# Mutating a nanobody against a cytoplasmic protein

The target is a cytoplasmic protein, or possibly one domain of it.

Target sequence: MQTFLPYADFEKTAKCLDWRRLGNQRVEAMLIIKNLEGERDSWYHHPAVQMWRGYIDALKLYFNVISKEWEHRGFEHNLGYYDVDSEQMEFPPWLGDELFHKSHKSNLLRKDPDFYSQYGWDVPADLDYVWPIEQNR

Starting nanobody sequence: EVQLVESGGGLVQPGGSLRLSCAASGRIDDILLMGWFRQAPGQEREFVALIIWDDGFTDYSDSAKGRFTISRDNAKNTVYLQMNSLKPEDTGVYFCAALEVRHSDKLYWGQGTQVTVSS

Predicted starting complex, target first:
């Protein structure tokens, strides 16, 4: 379970994802949002849930951007959209951290090397995910 | 489209064990997660266990924790539910379910397999 972020910019991220990752990210982001809102507690301790704690509106924006790209590519989007106030939005402090985004690029290269090689990312394909939840920041 | 076929249900005594299987076929590359639900007569279908396909993360209902184990065989596109220490309240129809990225507003369901726990 992951919210893929090869880039800090959510639109740039959405535009670079292959169709499987893009489609999956809509569903996974929605499930994380539902967990953070207390509708589900199944994944409460998962790092992907914990790293967005306190930043649910930023995650809702991520979901909306991913879902808009999904529809722009001609796919049906049936999960709806969130209302967010992007003018007063606070973003998580790990967003923009080079090691964090590098680990996401590495994972995407591992998942589909033929597709992701087109971006010329200078990262090995064997890095572990960086999870920002227990770090000194 | 994803097709799900359950097997392994049956009659067992309290304290016994069963292993359920669910074979997935069709557009299986699009599966995000699979899981098990159960339905007793006159009750709503309830969550039992799930597994995230890509990373193998698992979760369980409170009633399943410590007694049931969900697992997968990627080579066979099959999910298992190992049920130990079975109780009469575990009786019901067990359904395999899959969430698929293109049709993500609802689950695909198998036909179900009957589990009966009685003395």
């Amino acid at each position: 379970m992951q919210t893929f972020l090869p880039y800090a910019d959510f639109e740039k991220t959405a535009k670079c994802l292959d169709w499987r990752r893009l489609g999956n990210q809509r569903v996974e982001a929605m499930l994380i949002i539902k967990n953070l809102e207390g509708e589900r507690d199944s994944w409460y301790h998962h790092p992907a849930v914990q790293m967005w704690r306190g930043y649910i509106d930023a995650l809702k924006l991520y979901f909306n951007v991913i879902s808009k790209e999904w529809e722009h590519r001609g796919f049906e989007h049936n999960l709806g959209y969130y209302d967010v106030d992007s003018e007063q939005m606070e973003f998580p402090p790990w967003l923009g951290d080079e090691l964090f985004h590098k680990s996401h690029k590495s994972n995407l290269l591992r998942k589909d090397p033929d597709f992701y090689s087109q971006y010329g990312w200078d990262v090995p394909a064997d890095l572990d995910y960086v999870w920002p939840i227990e770090q000194n920041r | 489209e994803v097709q799900l076929v359950e097997s392994g249900g049956g009659l067992v005594q309290p304290g016994g064990s069963l292993r359920l299987s669910c074979a997935a076929s069709g557009r299986i590359d699009d599966i995000l997660l699979m899981g098990w639900f159960r339905q007793a007569p006159g009750q709503e279908r309830e969550f039992v266990a799930l597994i995230i396909w890509d990373d193998g993360f698992t979760d369980y209902s409170d009633s399943a924790k410590g007694r049931f184990t969900i697992s997968r065989d990627n080579a066979k596109n099959t999910v298992y539910l190992q049920m130990n220490s079975l109780k009469p309240e575990d009786t019901g129809v067990y359904f395999c379910a899959a969430l698929e990225v293109r049709h993500s507003d609802k689950l695909y369901w198998g036909q179900g397999t009957q589990v009966t726990v009685s003395s």

All structures here are computed, and every change in binding is a prediction drawn from them that no experiment has checked.

Mutant 1. D30K reverses the charge of a CDR1 aspartate that rests against target W19 (residues are numbered sequentially along each chain, not by an antibody scheme). Computed binding goes down sharply relative to the reference, meaning the best design so far, which for now is the starting nanobody. The mutant cannot be placed reliably on the target, so its contacts are unknown. Target R20 and R21 lie nearby and may repel the lysine, and D30 stays.

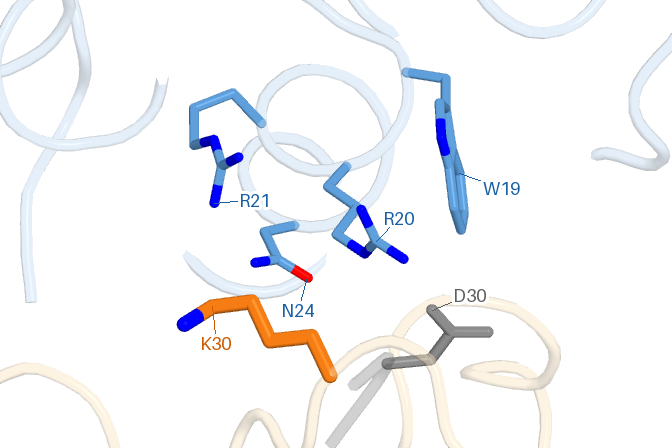
D30K is overlaid on the reference pose near target W19, R20, R21 and N24, with the old side chain in gray, the new one in orange and target residues in blue. In every panel, a dashed line is a polar contact in that particular model; some don't hold up in repeat predictions, and the text doesn't count them.

Mutant 2. L50Q puts a polar amide in place of a CDR2 leucine that only grazes target R40. Predicted binding is essentially unchanged, and the reference keeps L50. The glutamine lies against target W43, a reminder that a new contact need not bring a net gain.

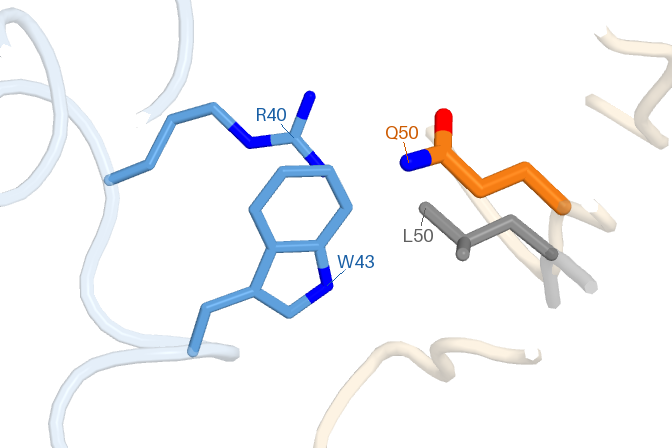
L50Q is shown with target R40 and W43.

Mutant 3. V101D introduces an acid in CDR3, where valine lightly brushes target W19 and R26. The calculation disfavors the mutation, and it is dropped. No dependable binding arrangement emerges. Although an aspartate might seem a good partner for target R26, the cost of stripping water from its charge beside the tryptophan may outweigh any attraction.

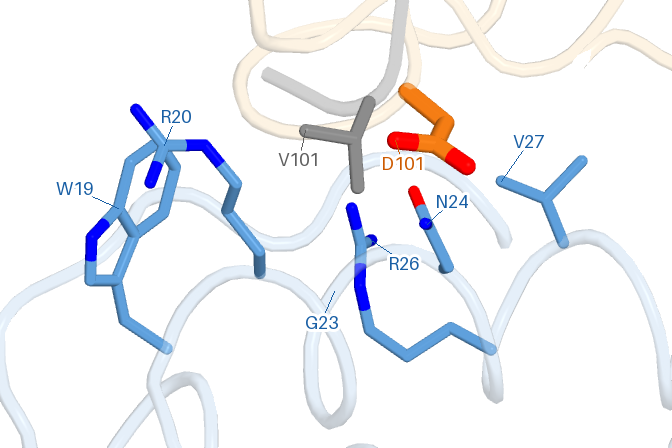
V101D is overlaid on the reference pose among target W19, R20, G23, N24, R26 and V27.

Mutant 4. D29E lengthens a CDR1 acid that is in marginal contact with target R20. The mutant comes out level in the prediction and is not adopted. E29 hydrogen-bonds to target R20 through its backbone, and binder D59 gains a hydrogen bond to target W43. A backbone bond makes no direct use of the longer side chain, but the contacts do not explain why these additions bring no benefit.

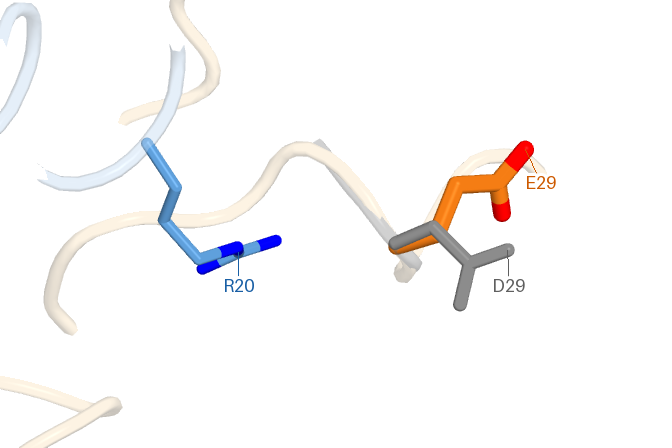
D29E is shown beside target R20, with the earlier binder overlaid on the new pose.

Mutant 5. V101L enlarges the valine that skims target W19 and R26 while keeping it nonpolar. Computed binding holds steady, so V101 remains. The leucine settles against target W19 and G23. Taken with V101D, this suggests that the site accepts extra hydrocarbon more readily than a negative charge.

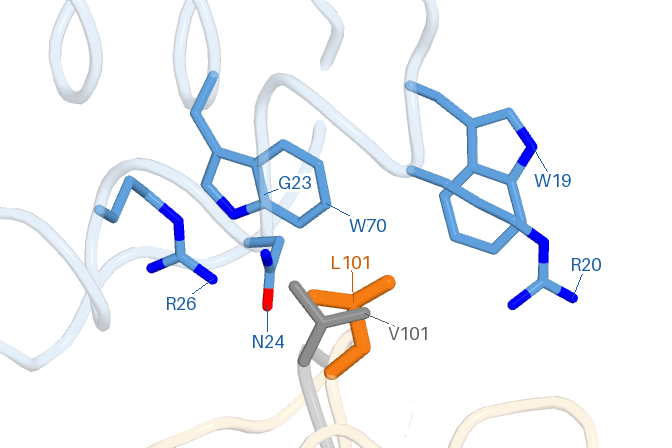
V101L is shown among target W19, R20, G23, N24, R26 and W70.

Mutant 6. L99P replaces a CDR3 leucine that just reaches target V27. This mutant comes out behind in the prediction and is set aside. Its position on the target is too uncertain for contacts to be read. Proline restricts the backbone and lacks an amide hydrogen, so it may distort the base of CDR3.

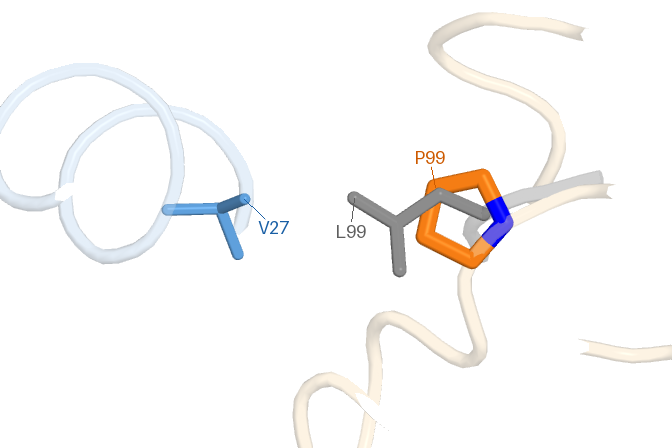
L99P is overlaid on the reference pose next to target V27.

Mutant 7. I28T makes a CDR1 residue smaller and more polar, at a site where isoleucine has no consistent contact with the target. The calculation has no clear preference, and the starting nanobody remains the reference. Threonine does not engage the target either, which probably accounts for the indifference.

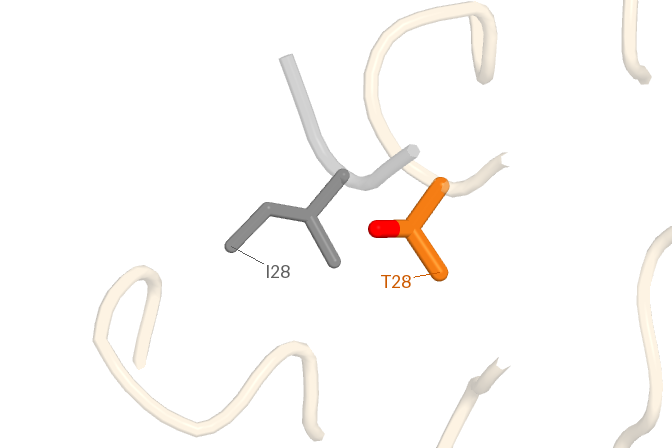
I28T is shown with no target residue close enough to draw.

Mutant 8. L32F places an aromatic ring in CDR1, where leucine leans on target V27. Computed binding goes up, and this mutant becomes the reference. F32 keeps the contact with target V27 and extends to N24 and E28 on the same helix. Elsewhere, binder L99 now packs against target V27, and binder D105 against target L79. The broad ring probably covers the helix surface more fully and may help CDR3 to seat.

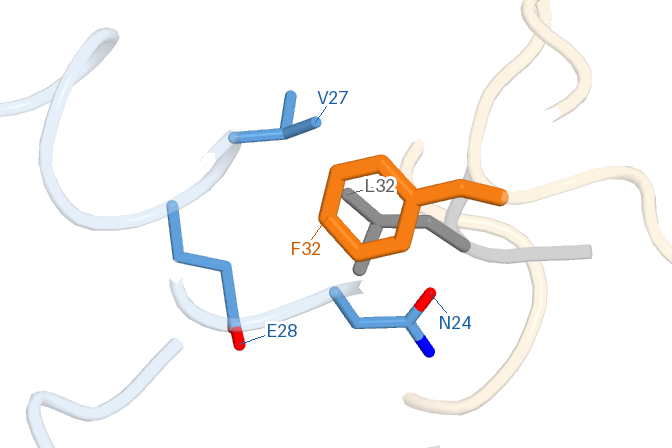
L32F is shown with target N24, V27 and E28.

Mutant 9. F32T exchanges that ring, which spans target N24, V27 and E28, for a short polar side chain. The mutation is disfavored by the calculation, so F32 stays. Threonine retains only the contact with target N24, and binder D105 loses its packing against target L79. Together, the residues tried here suggest that the position rewards a large nonpolar surface.

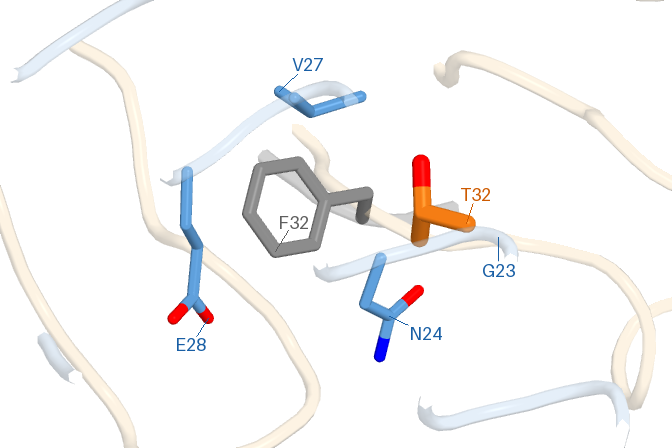
F32T is shown with target G23, N24, V27 and E28.

Mutant 10. F57P removes a CDR2 ring that sits against target M1 and H46 in the current reference. The mutant falls far behind in the prediction and is discarded. Proline touches target W43 instead, the nanobody shifts on the target, and binder K65 no longer packs against target S42. Both the lost aromatic surface and the constrained backbone could contribute, and this mutation cannot separate them.

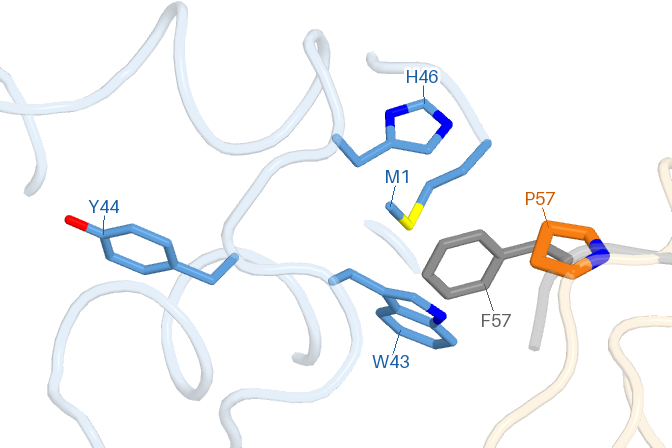
F57P is shown with target M1, W43, Y44 and H46.

Mutant 11. S104G strips the side chain from a CDR3 serine that makes only glancing contact with target E76 and N78. Computed binding goes up by a large margin, making L32F+S104G the reference. G104 forms a backbone hydrogen bond to target N78, although packing is lost between binder K65 and target S42 and between binder D105 and target N78. Glycine can adopt backbone angles that are costly for other residues, which plausibly lets CDR3 fit this target loop better.

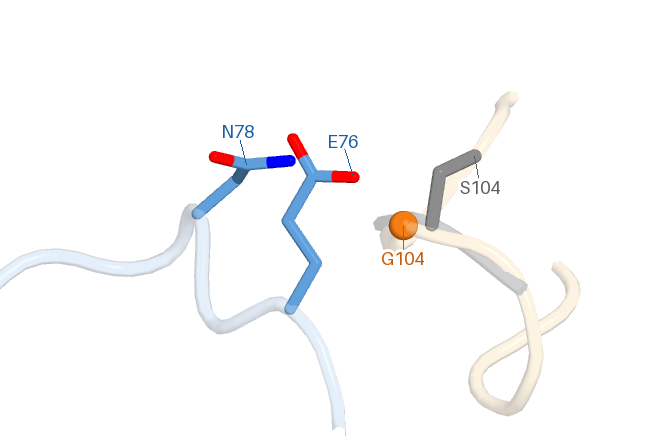
S104G is shown with target E76 and N78.

Mutant 12. L33G+M34T changes adjacent CDR1 residues: L33 lightly touches target V27 and L31, while M34 has no persistent target contact. The calculation favors the pair, and both mutations join the reference. Neither new residue holds a contact with the target. However, binder F32 now reaches target L31, and binder D54 forms salt bridges with target R21 and K111. The smaller side chains may let CDR1 and CDR2 settle differently, but because they change together, neither can be credited alone.

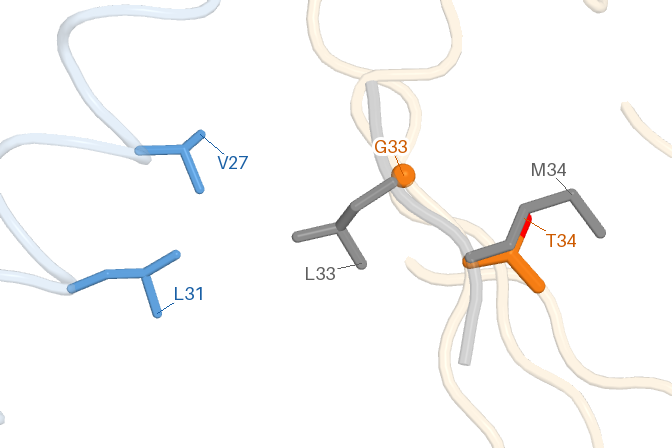
L33G+M34T is shown with target V27 and L31.

Mutant 13. D29Q swaps an acid for a neutral amide at a residue whose backbone, in the current reference, hydrogen-bonds to target R20. Predicted binding scarcely moves, and D29 is retained. Glutamine preserves that bond, while the backbone bond from binder V101 to target R26 disappears. The tolerance at position 29 probably reflects a contact that depends on the main chain more than on charge.

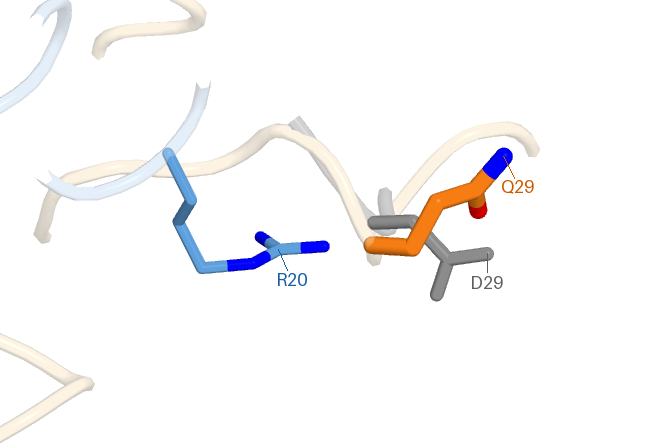
D29Q is shown beside target R20.

Mutant 14. D30Y puts an aromatic ring where aspartate now only brushes target W19. The mutant ties with the reference in the prediction and is not carried forward. Tyrosine packs against target W19 without evident benefit. Since the acid can be replaced, the penalty for D30K more likely comes from adding a positive charge than from losing a negative one.

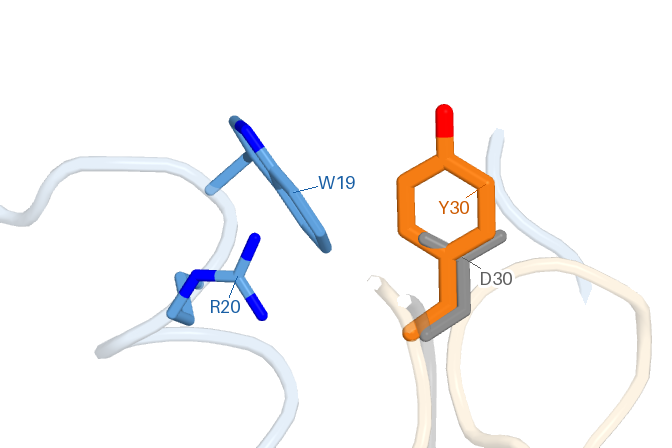
D30Y is shown with target W19 and R20.

Mutant 15. D29S substitutes a small hydroxyl side chain for the aspartate whose backbone bonds to target R20. Computed binding stays about the same, leaving the reference in place. As with glutamine, the bond to target R20 survives and the one between binder V101 and target R26 is lost. Glutamate, glutamine and serine are all tolerated here, consistent with a mainly backbone role.

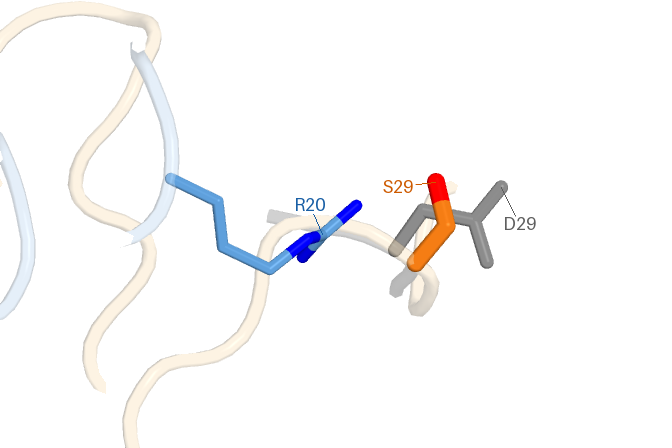
D29S is shown beside target R20.

The best design overall is L32F+L33G+M34T+S104G, which comes out far ahead of the starting nanobody in the prediction and has a confidently modeled interface.

Final sequence: EVQLVESGGGLVQPGGSLRLSCAASGRIDDIFGTGWFRQAPGQEREFVALIIWDDGFTDYSDSAKGRFTISRDNAKNTVYLQMNSLKPEDTGVYFCAALEVRHGDKLYWGQGTQVTVSS

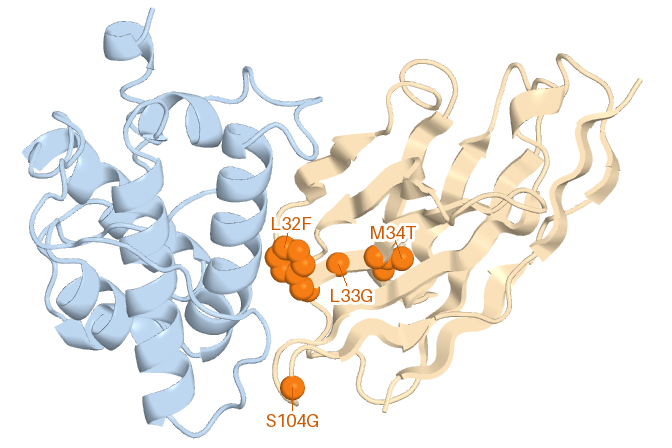
The whole final complex is shown with the target in pale blue, the binder in pale orange and the side chains that differ from the start as orange spheres.

Against this target, the predictions favor aromatic side chains at binder positions 32 and 57. F32 covers target N24, V27, E28 and L31, with binder L99 also resting on V27, while F57 lies against target M1, W43 and H46. They also favor small residues where loops may need room: glycine at 104, whose backbone bonds to target N78, and G33 with T34 as a pair.

Binder acids meet the target's positive charges in the final model: D54 pairs with R21 and K111, D59 with R40, and D105 with R26. Binder D59 also hydrogen-bonds to target S42 and W43, binder R102 lies against target W19 and F75, and binder F47 touches target R40. None of these binder residues is mutated here, so their value is inferred from the structure alone.

The calculations argue against lysine at binder position 30, aspartate at 101, a small polar residue such as threonine at 32, and proline at 57 or 99. The substitutions tried at 28, 29 and 50 make little predicted difference, as does extra packing against target W19 from position 30 or 101.